The target is holo-[acyl-carrier-protein] synthase from Lactobacillaceae, the enzyme that attaches phosphopantetheine to acyl carrier protein.

Target sequence: MIKGLGVDIAEIDRVRKIYGKHPKFVDKILNPDEIEVFDSLNTEKQKMTYLTGRFSSKESFTKAMGTGLGKIGFHDLSILNHPSGQPYIKTDIFDGNIQISISDTDELVITEVIIEEE

Starting nanobody (VHH): QVQLVESGGGVVQPGRSLRLSCAASGFTYSAFEMGWYRQAPGKQRELVASIIIIVDLTNYADSVKGRFTISRDNSKNTMYLQMNSLKPEDTAVYYCARNDRLVTFTPANIDYWGQGTQVTVSS

Modelled complex:
């Protein structure tokens, strides 16, 4: 049964500006396994899209969980990719099924998370 | 039910100070960005100050730089605007504003507004 749905939209240029003023923003949002991917990206545009997508995905997950788990931190979950490129959420705070989709343009990232309990 | 409630407005003489508060209730997680907008009679709402919560990154309108300070107290879910050296042109209704999304802090994007508190600076 679907327990929750979260959707989020984020502006890549806004993230670019925040990161430019406060580079530690990366450390506030990403876990070490996500930072490894971030550091491996070849262009600033790829880095900013990645960072924006990870922030937005974590917001969508929090929205999908609603009020049931208390405060969820950015480091409580990682958004990683299967070899196929499909994103998934790695986390210890929810044992059910988690589905995630990420789409982007040059300007925006849109994320959606669906959570299910067995 | 989510709610933002402003307080601390009033009538003061030029050169005096006021401190505005914005109490947030009913939210299940921290805001991304919060701030203050103001609207003088016959004018559009304008940004006064904002803060990006996760990094405590502040932004101020040029007209208030050096006079106003935005701050917050996480333990009380309260944001403040300290307004020093008040001028007649600071007269306006002041609104607390909250964004939960990582988007530009503009009236069109703001997720939640308070009801407003009047600040009047007159001799």
């Amino acid at each position: 049964m679907i327990k929750g749905l979260g959707v989020d939209i984020a502006e890549i240029d806004r993230v670019r500006k925040i990161y430019g003023k406060h580079p530690k923003f990366v450390d506030k949002i990403l876990n070490p396994d996500e930072i490894e991917v971030f550091d491996s990206l070849n262009t600033e545009k790829q880095k900013m899209t990645y960072l924006t997508g990870r922030f937005s995905s974590k917001e969508s997950f929090t929205k999908a969980m609603g009020t049931g788990l208390g405060k969820i931190g950015f480091h409580d979950l990682s958004i990683l990719n299967h070899p196929s490129g499909q994103p998934y959420i790695k986390t210890d705070i929810f044992d059910g099924n988690i589905q995630i989709s990420i789409s982007d343009t040059d300007e925006l990232v849109i994320t959606e998370v669906i959570i299910e309990e067995e | 039910q989510v709610q933002l409630v402003e307080s601390g407005g009033g009538v003061v003489q030029p050169g005096r100070s006021l401190r505005l508060s914005c109490a947030a209730s009913g939210f299940t997680y921290s805001a991304f960005e919060m701030g203050w907008y103001r609207q003088a009679p016959g004018k559009q709402r304008e940004l006064v100050a904002s803060i990006i919560i996760i990094v405590d990154l502040t932004n101020y309108a040029d007209s208030v730089k050096g006079r106003f300070t935005i701050s917050r107290d996480n333990s009380k879910n309260t944001m403040y605007l300290q307004m020093n050296s008040l001028k007649p042109e600071d007269t306006a209704v002041y609104y607390c504003a909250r964004n939960d999304r990582l988007v530009t802090f503009t009236p069109a994007n703001i997720d939640y507004w308070g009801q407003g508190t009047q600040v009047t600076v007159s001799s």

The target site spans a strand around Glu11, helices bearing Arg14, Ile18, Lys21, Phe25, Phe55 and Glu59, and loop residues including His22, Ile72 and Phe74. Numbering is sequential along each chain, not an antibody scheme, and every replacement is in the binder. All structures and outcomes here are computed predictions; binding has not been measured.

## Mutant 1: position 54

Binder Ile54 in CDR2 packs against target Phe25, Lys28, Ile29 and Phe74. What does p.Ile54Trp do?

The mutant scores below the starting design, which remains the running best. Tryptophan keeps target Phe74 and reaches Phe55 but loses the other partners, suggesting that its broad ring fits this hydrophobic patch poorly.

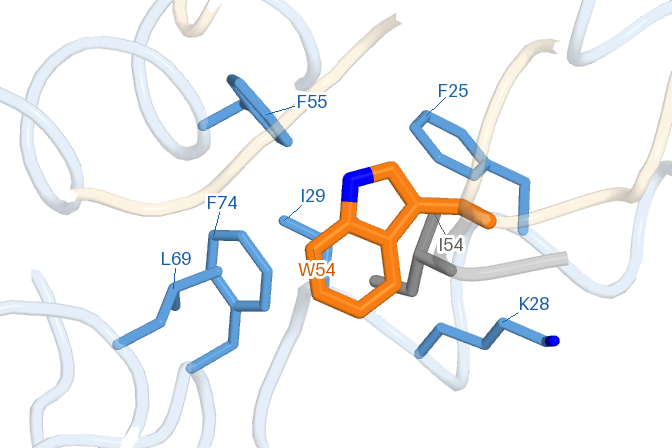
p.Ile54Trp near target Phe25, Phe55 and Phe74, with the old side chain gray, the new one orange and target residues blue. Throughout, dashed lines are the polar contacts of just the one model drawn; the text goes by what most predictions agree on, which may be fewer bonds.

## Mutant 2: position 102

In CDR3, Leu102 touches target Arg14, Val15 and Phe55, and its backbone hydrogen-bonds to that of Glu11. How does p.Leu102Ala fare?

It is predicted to bind better and becomes the running best. Alanine retains only the backbone bond and the Phe55 contact. A smaller side chain may let the loop settle more comfortably against the strand.

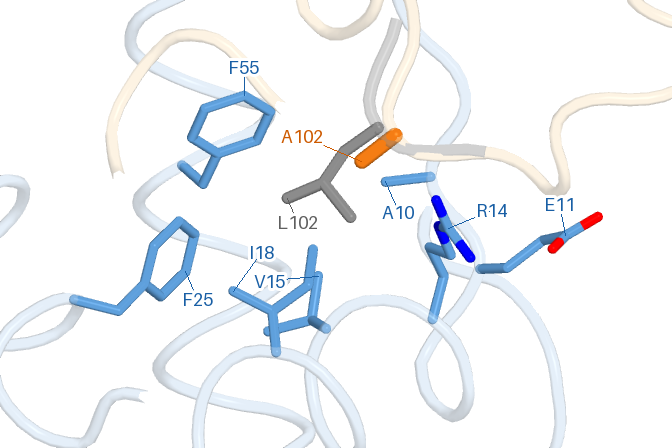
p.Leu102Ala beside target Glu11, Arg14, Val15 and Phe55.

## Mutant 3: position 57

Leu57 in CDR2 rests against target Lys21 and His22. What follows from p.Leu57Asp?

This mutant scores above the running best and takes its place. Aspartate keeps both contacts, adding a salt bridge to Lys21 and a hydrogen bond to His22. These polar neighbors probably prefer a polar partner.

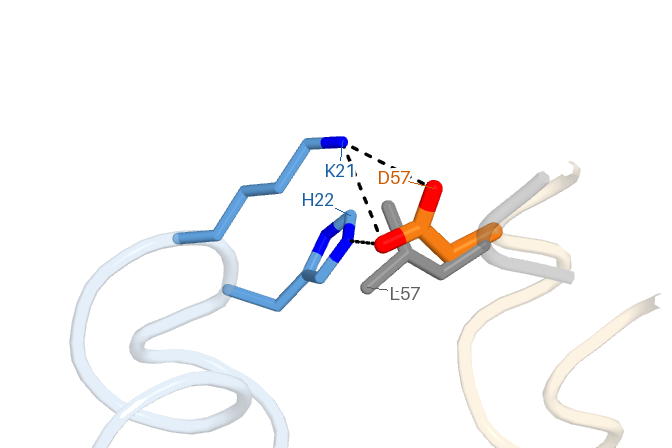
p.Leu57Asp with target Lys21 and His22.

## Mutant 4: positions 30 and 57

Ser30 in CDR1 grazes target Lys71, while binder Asp57 engages Lys21 and His22. What about p.Ser30Asn + p.Asp57Glu?

The pair scores about level with the running best and is not kept. Asn30 remains peripheral. Glu57 packs less but preserves the salt bridge and hydrogen bond, which may be enough.

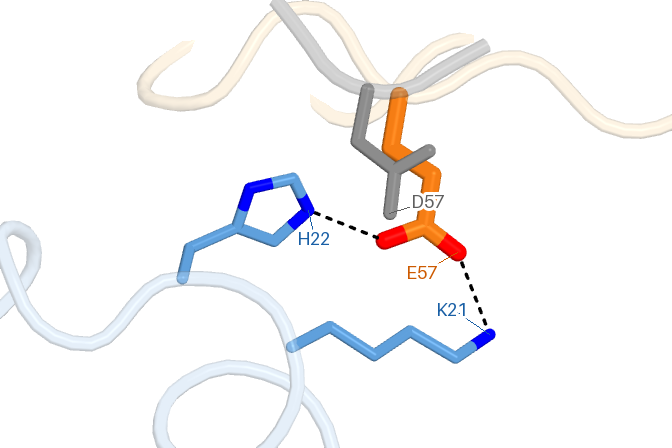
p.Asp57Glu with target Lys21 and His22.

## Mutant 5: positions 29 and 31

Within CDR1, Tyr29 touches target Thr62, and Ala31 has no consistent partner. What does p.Tyr29Ser + p.Ala31Gly bring?

The design is predicted to bind better, so both replacements carry forward. Ser29 still touches Thr62 and Gly31 brushes target Phe74. Binder Ser30 now packs against Phe74, and Ile54 against target Phe55. Smaller residues may let the loop sit closer, though neither replacement can be credited alone.

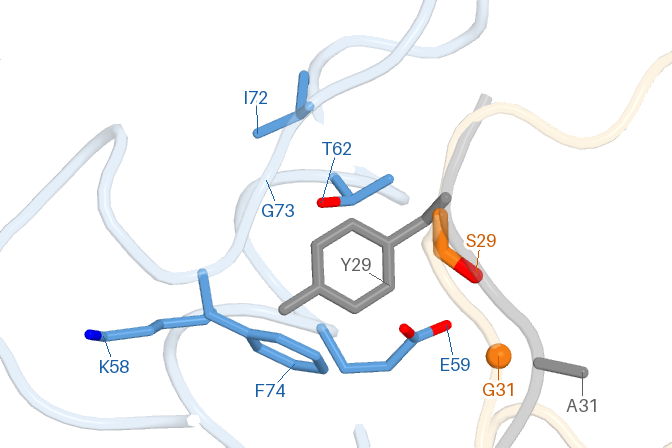
p.Tyr29Ser + p.Ala31Gly near target Glu59, Thr62 and Phe74.

## Mutant 6: position 55

Val55 in CDR2 lies against target His22 and Phe25. How does p.Val55Ile compare?

The prediction hardly moves, and valine stays. Isoleucine keeps His22 but trades Phe25 for target Lys28, apparently a roughly even exchange alongside contact shifts elsewhere.

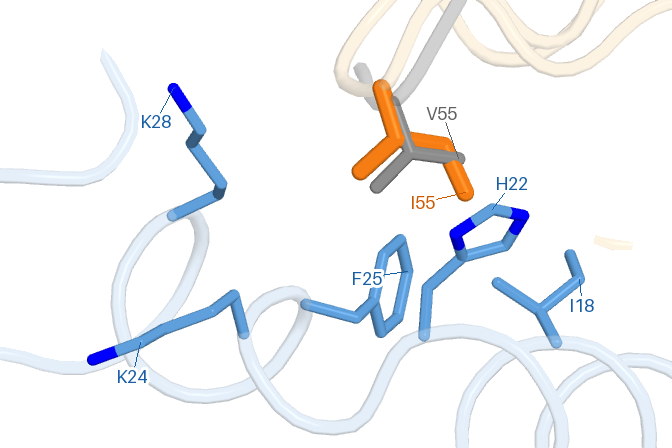
p.Val55Ile among target His22, Phe25 and Lys28.

## Mutant 7: position 102

Binder Ala102 touches target Phe55 and bonds to the Glu11 backbone. What happens with p.Ala102Met?

It scores below the running best. Methionine keeps those interactions and also reaches target Ala10, Val15 and Phe25. The added contacts do not explain the drop; accommodating the bulk may cost more than it returns.

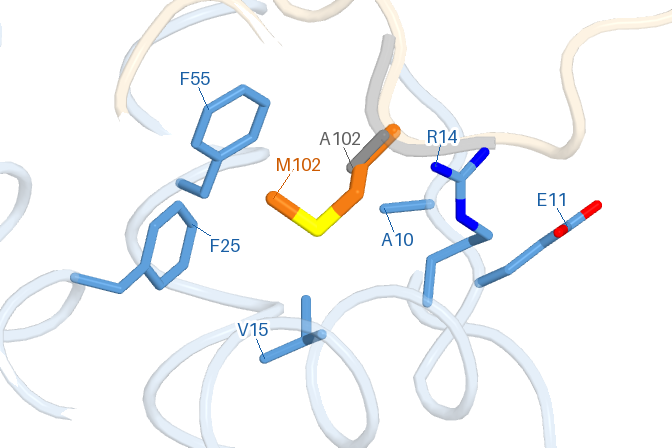
p.Ala102Met near target Ala10, Val15, Phe25 and Phe55.

## Mutant 8: positions 102 and 104

Both Ala102, next to target Phe55, and Thr104 hydrogen-bond from CDR3 to target Glu11. What is the effect of p.Ala102Leu + p.Thr104Ser?

The mutant is predicted to bind worse. The Glu11 bonds survive and leucine adds target Ala10 and Val15, but binder Ser29, Ser30 and Ile54 lose some packing. This agrees with the earlier preference for alanine over leucine, although serine may contribute.

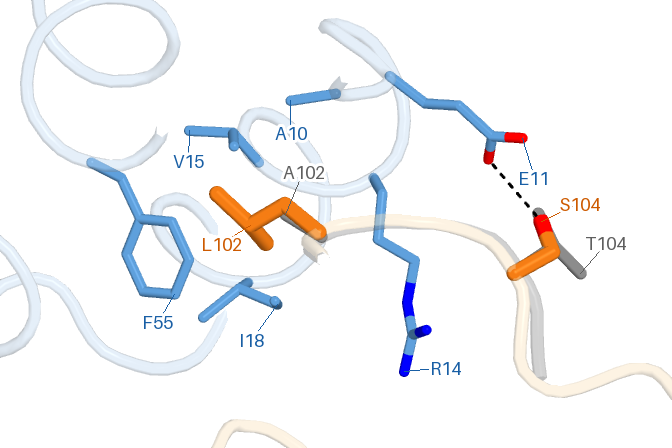
p.Ala102Leu + p.Thr104Ser beside target Ala10, Glu11, Val15 and Phe55.

## Mutant 9: positions 32 and 102

Phe32 in CDR1 contacts target Arg14, Ile18 and Phe55, sharing the last with binder Ala102. Where does p.Phe32Arg + p.Ala102Ile land?

It scores far below the running best. Arg32 forms a salt bridge with target Glu59 but leaves Arg14 and Ile18, while Ile102 adds target Ala10, Arg14 and Val15. Binder Thr28 also loses its hold on the target loop around Ile72. Lost aromatic packing and added bulk could both be responsible.

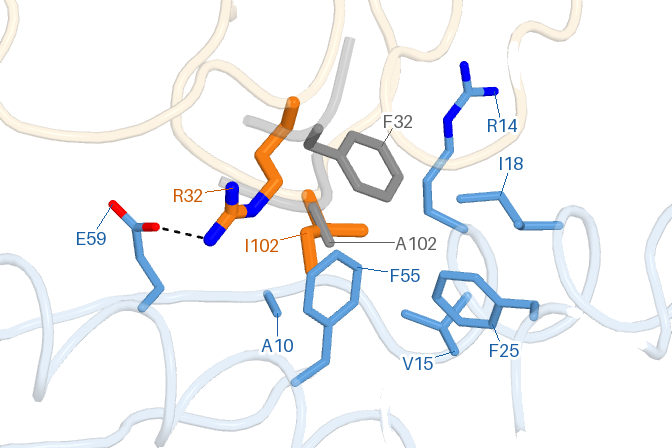
p.Phe32Arg + p.Ala102Ile among target Arg14, Ile18, Phe55 and Glu59.

## Mutant 10: positions 100 and 102

Asp100 in CDR3 lies near the similarly charged target Glu59, and binder Ala102 meets Glu11 and Phe55. What comes of p.Asp100Asn + p.Ala102Lys?

Predicted binding is worse. Asn100 removes the like-charge pairing, and Lys102 forms a salt bridge with target Asp8. Both look favorable, but fitting a long, charged side chain against target Ala10, Val15 and Phe55 may outweigh them. The two effects cannot be separated here.

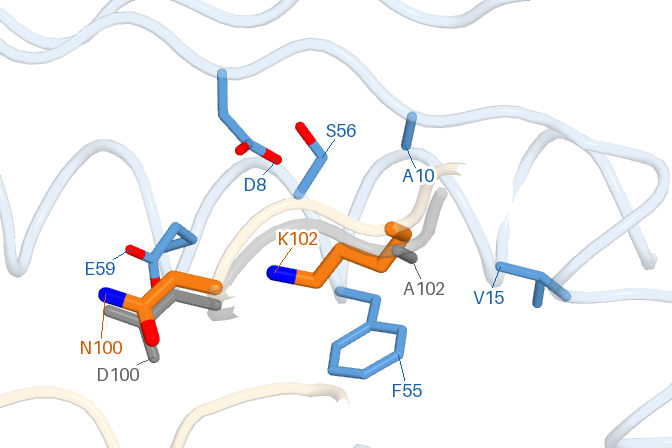
p.Asp100Asn + p.Ala102Lys near target Asp8, Phe55 and Glu59.

## Mutant 11: position 31

Gly31 in CDR1 only skims target Phe74. What does p.Gly31Phe change?

The design scores below the running best. The ring finds no lasting partner, binder Thr28 loses its backbone bond to target Ile72, and binder Ile54 leaves target Phe55. Glycine's size or flexibility may help position the loop.

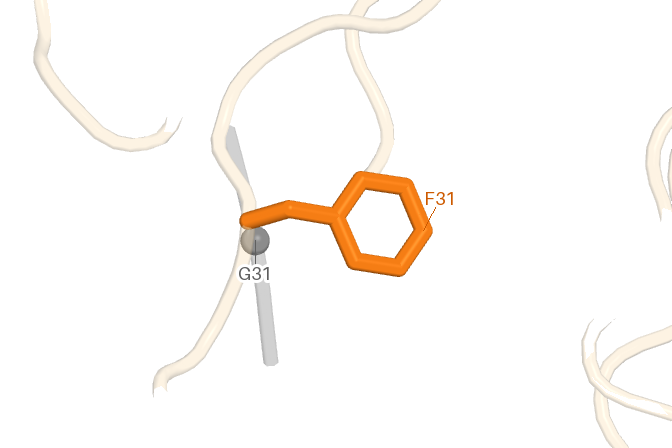
p.Gly31Phe, with no target residue close enough to be drawn.

## Mutant 12: positions 29 and 52

Ser29 in CDR1 meets target Thr62, and Ile52 in CDR2 meets target Ile18. How does p.Ser29Asp + p.Ile52Val perform?

Predicted binding is about the same, and neither is adopted. Both contacts persist, although Asp29 sits near the negative target Glu59. These positions seem tolerant, unless opposing effects cancel.

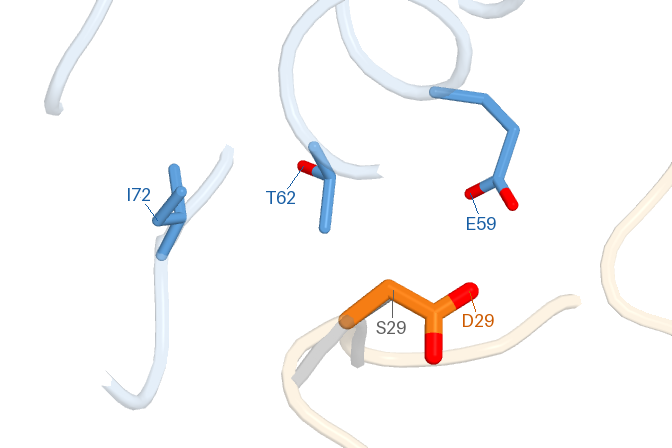
p.Ser29Asp beside target Glu59, Thr62 and Ile72.

## Mutant 13: position 57

Binder Asp57 makes a salt bridge to target Lys21 and a hydrogen bond to His22. What results from p.Asp57His?

It scores on a par with the running best, so aspartate stays. Histidine loses Lys21 but keeps the His22 bond. Aspartate, glutamate and histidine all make that bond, unlike leucine, so it probably matters more than the salt bridge.

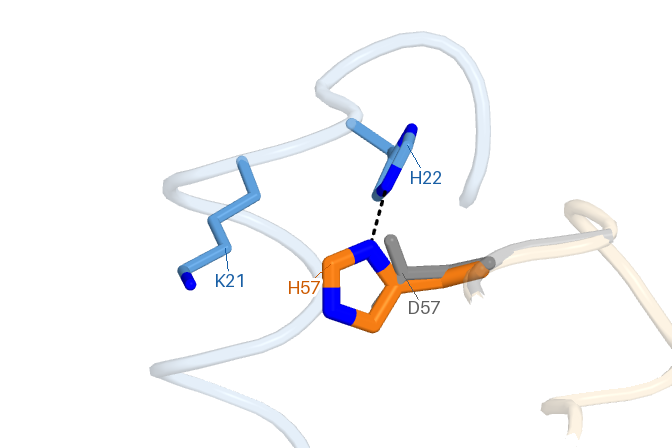
p.Asp57His with target Lys21 and His22.

## Mutant 14: position 32

The ring of binder Phe32 spans target Arg14, Ile18 and Phe55. How does p.Phe32Val fare?

This mutant is predicted to bind worse. Valine retains only Phe55, and binder Ser29 and Ile54 lose some packing too. It is probably too short to cover the surface that the ring occupies.

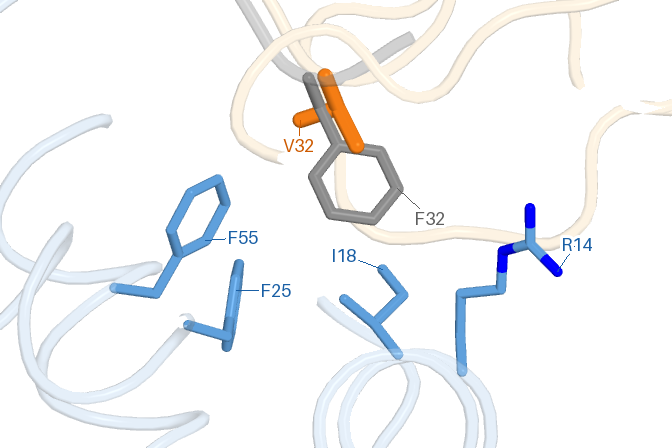
p.Phe32Val near target Arg14, Ile18, Phe25 and Phe55.

## Mutant 15: position 28

Thr28 in CDR1 leans on target Thr67 and Gly70 and pairs backbone to backbone with Ile72. What does p.Thr28Asn do?

The result is essentially a tie, and threonine stays. Asparagine exchanges that packing for contact with target Thr62 and hydrogen bonds to the Thr62 and Gly66 backbones. The Ile72 bond persists and may be the more important feature.

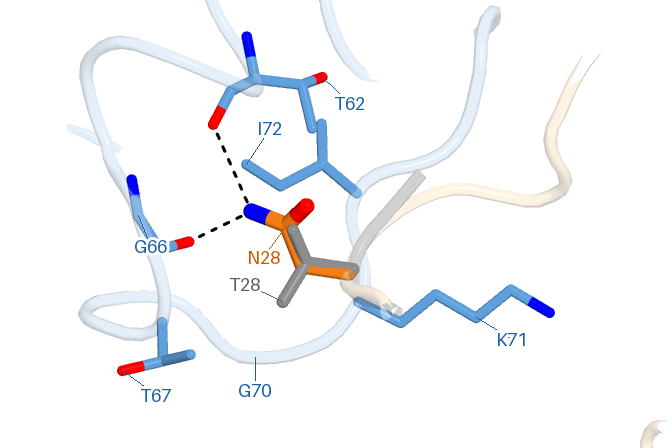
p.Thr28Asn among target Thr62, Gly66, Thr67 and Ile72.

## The overall best and what the target favors

The best design carries p.Tyr29Ser + p.Ala31Gly + p.Leu57Asp + p.Leu102Ala. It scores far above the start, with a confidently predicted interface.

Its sequence: QVQLVESGGGVVQPGRSLRLSCAASGFTSSGFEMGWYRQAPGKQRELVASIIIIVDDTNYADSVKGRFTISRDNSKNTMYLQMNSLKPEDTAVYYCARNDRAVTFTPANIDYWGQGTQVTVSS

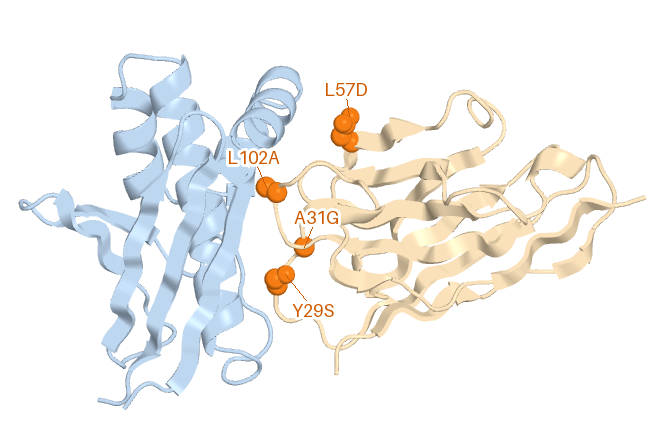
The whole final complex, with the target pale blue, the binder pale orange and side chains that differ from the start as orange spheres.

The predictions favor a hydrophobic center, with binder Phe32 and Ile54 covering target Ile18, Phe25, Phe55 and Phe74, supported by aliphatic residues at 52 and 55. Around it, they favor a side chain at 57 that hydrogen-bonds to target His22, alanine at 102, and small residues at 29 and 31 taken together. The modelled interface also includes bonds from binder 102 and 104 to target Glu11, from the backbone of 28 to target Ile72, and an untested salt bridge from binder Glu33 to target Arg14.

They argue against tryptophan at 54, phenylalanine at 31, bulky residues at 102 and losing the ring at 32. On this surface, extra contacts or a new salt bridge do not by themselves mean better predicted binding.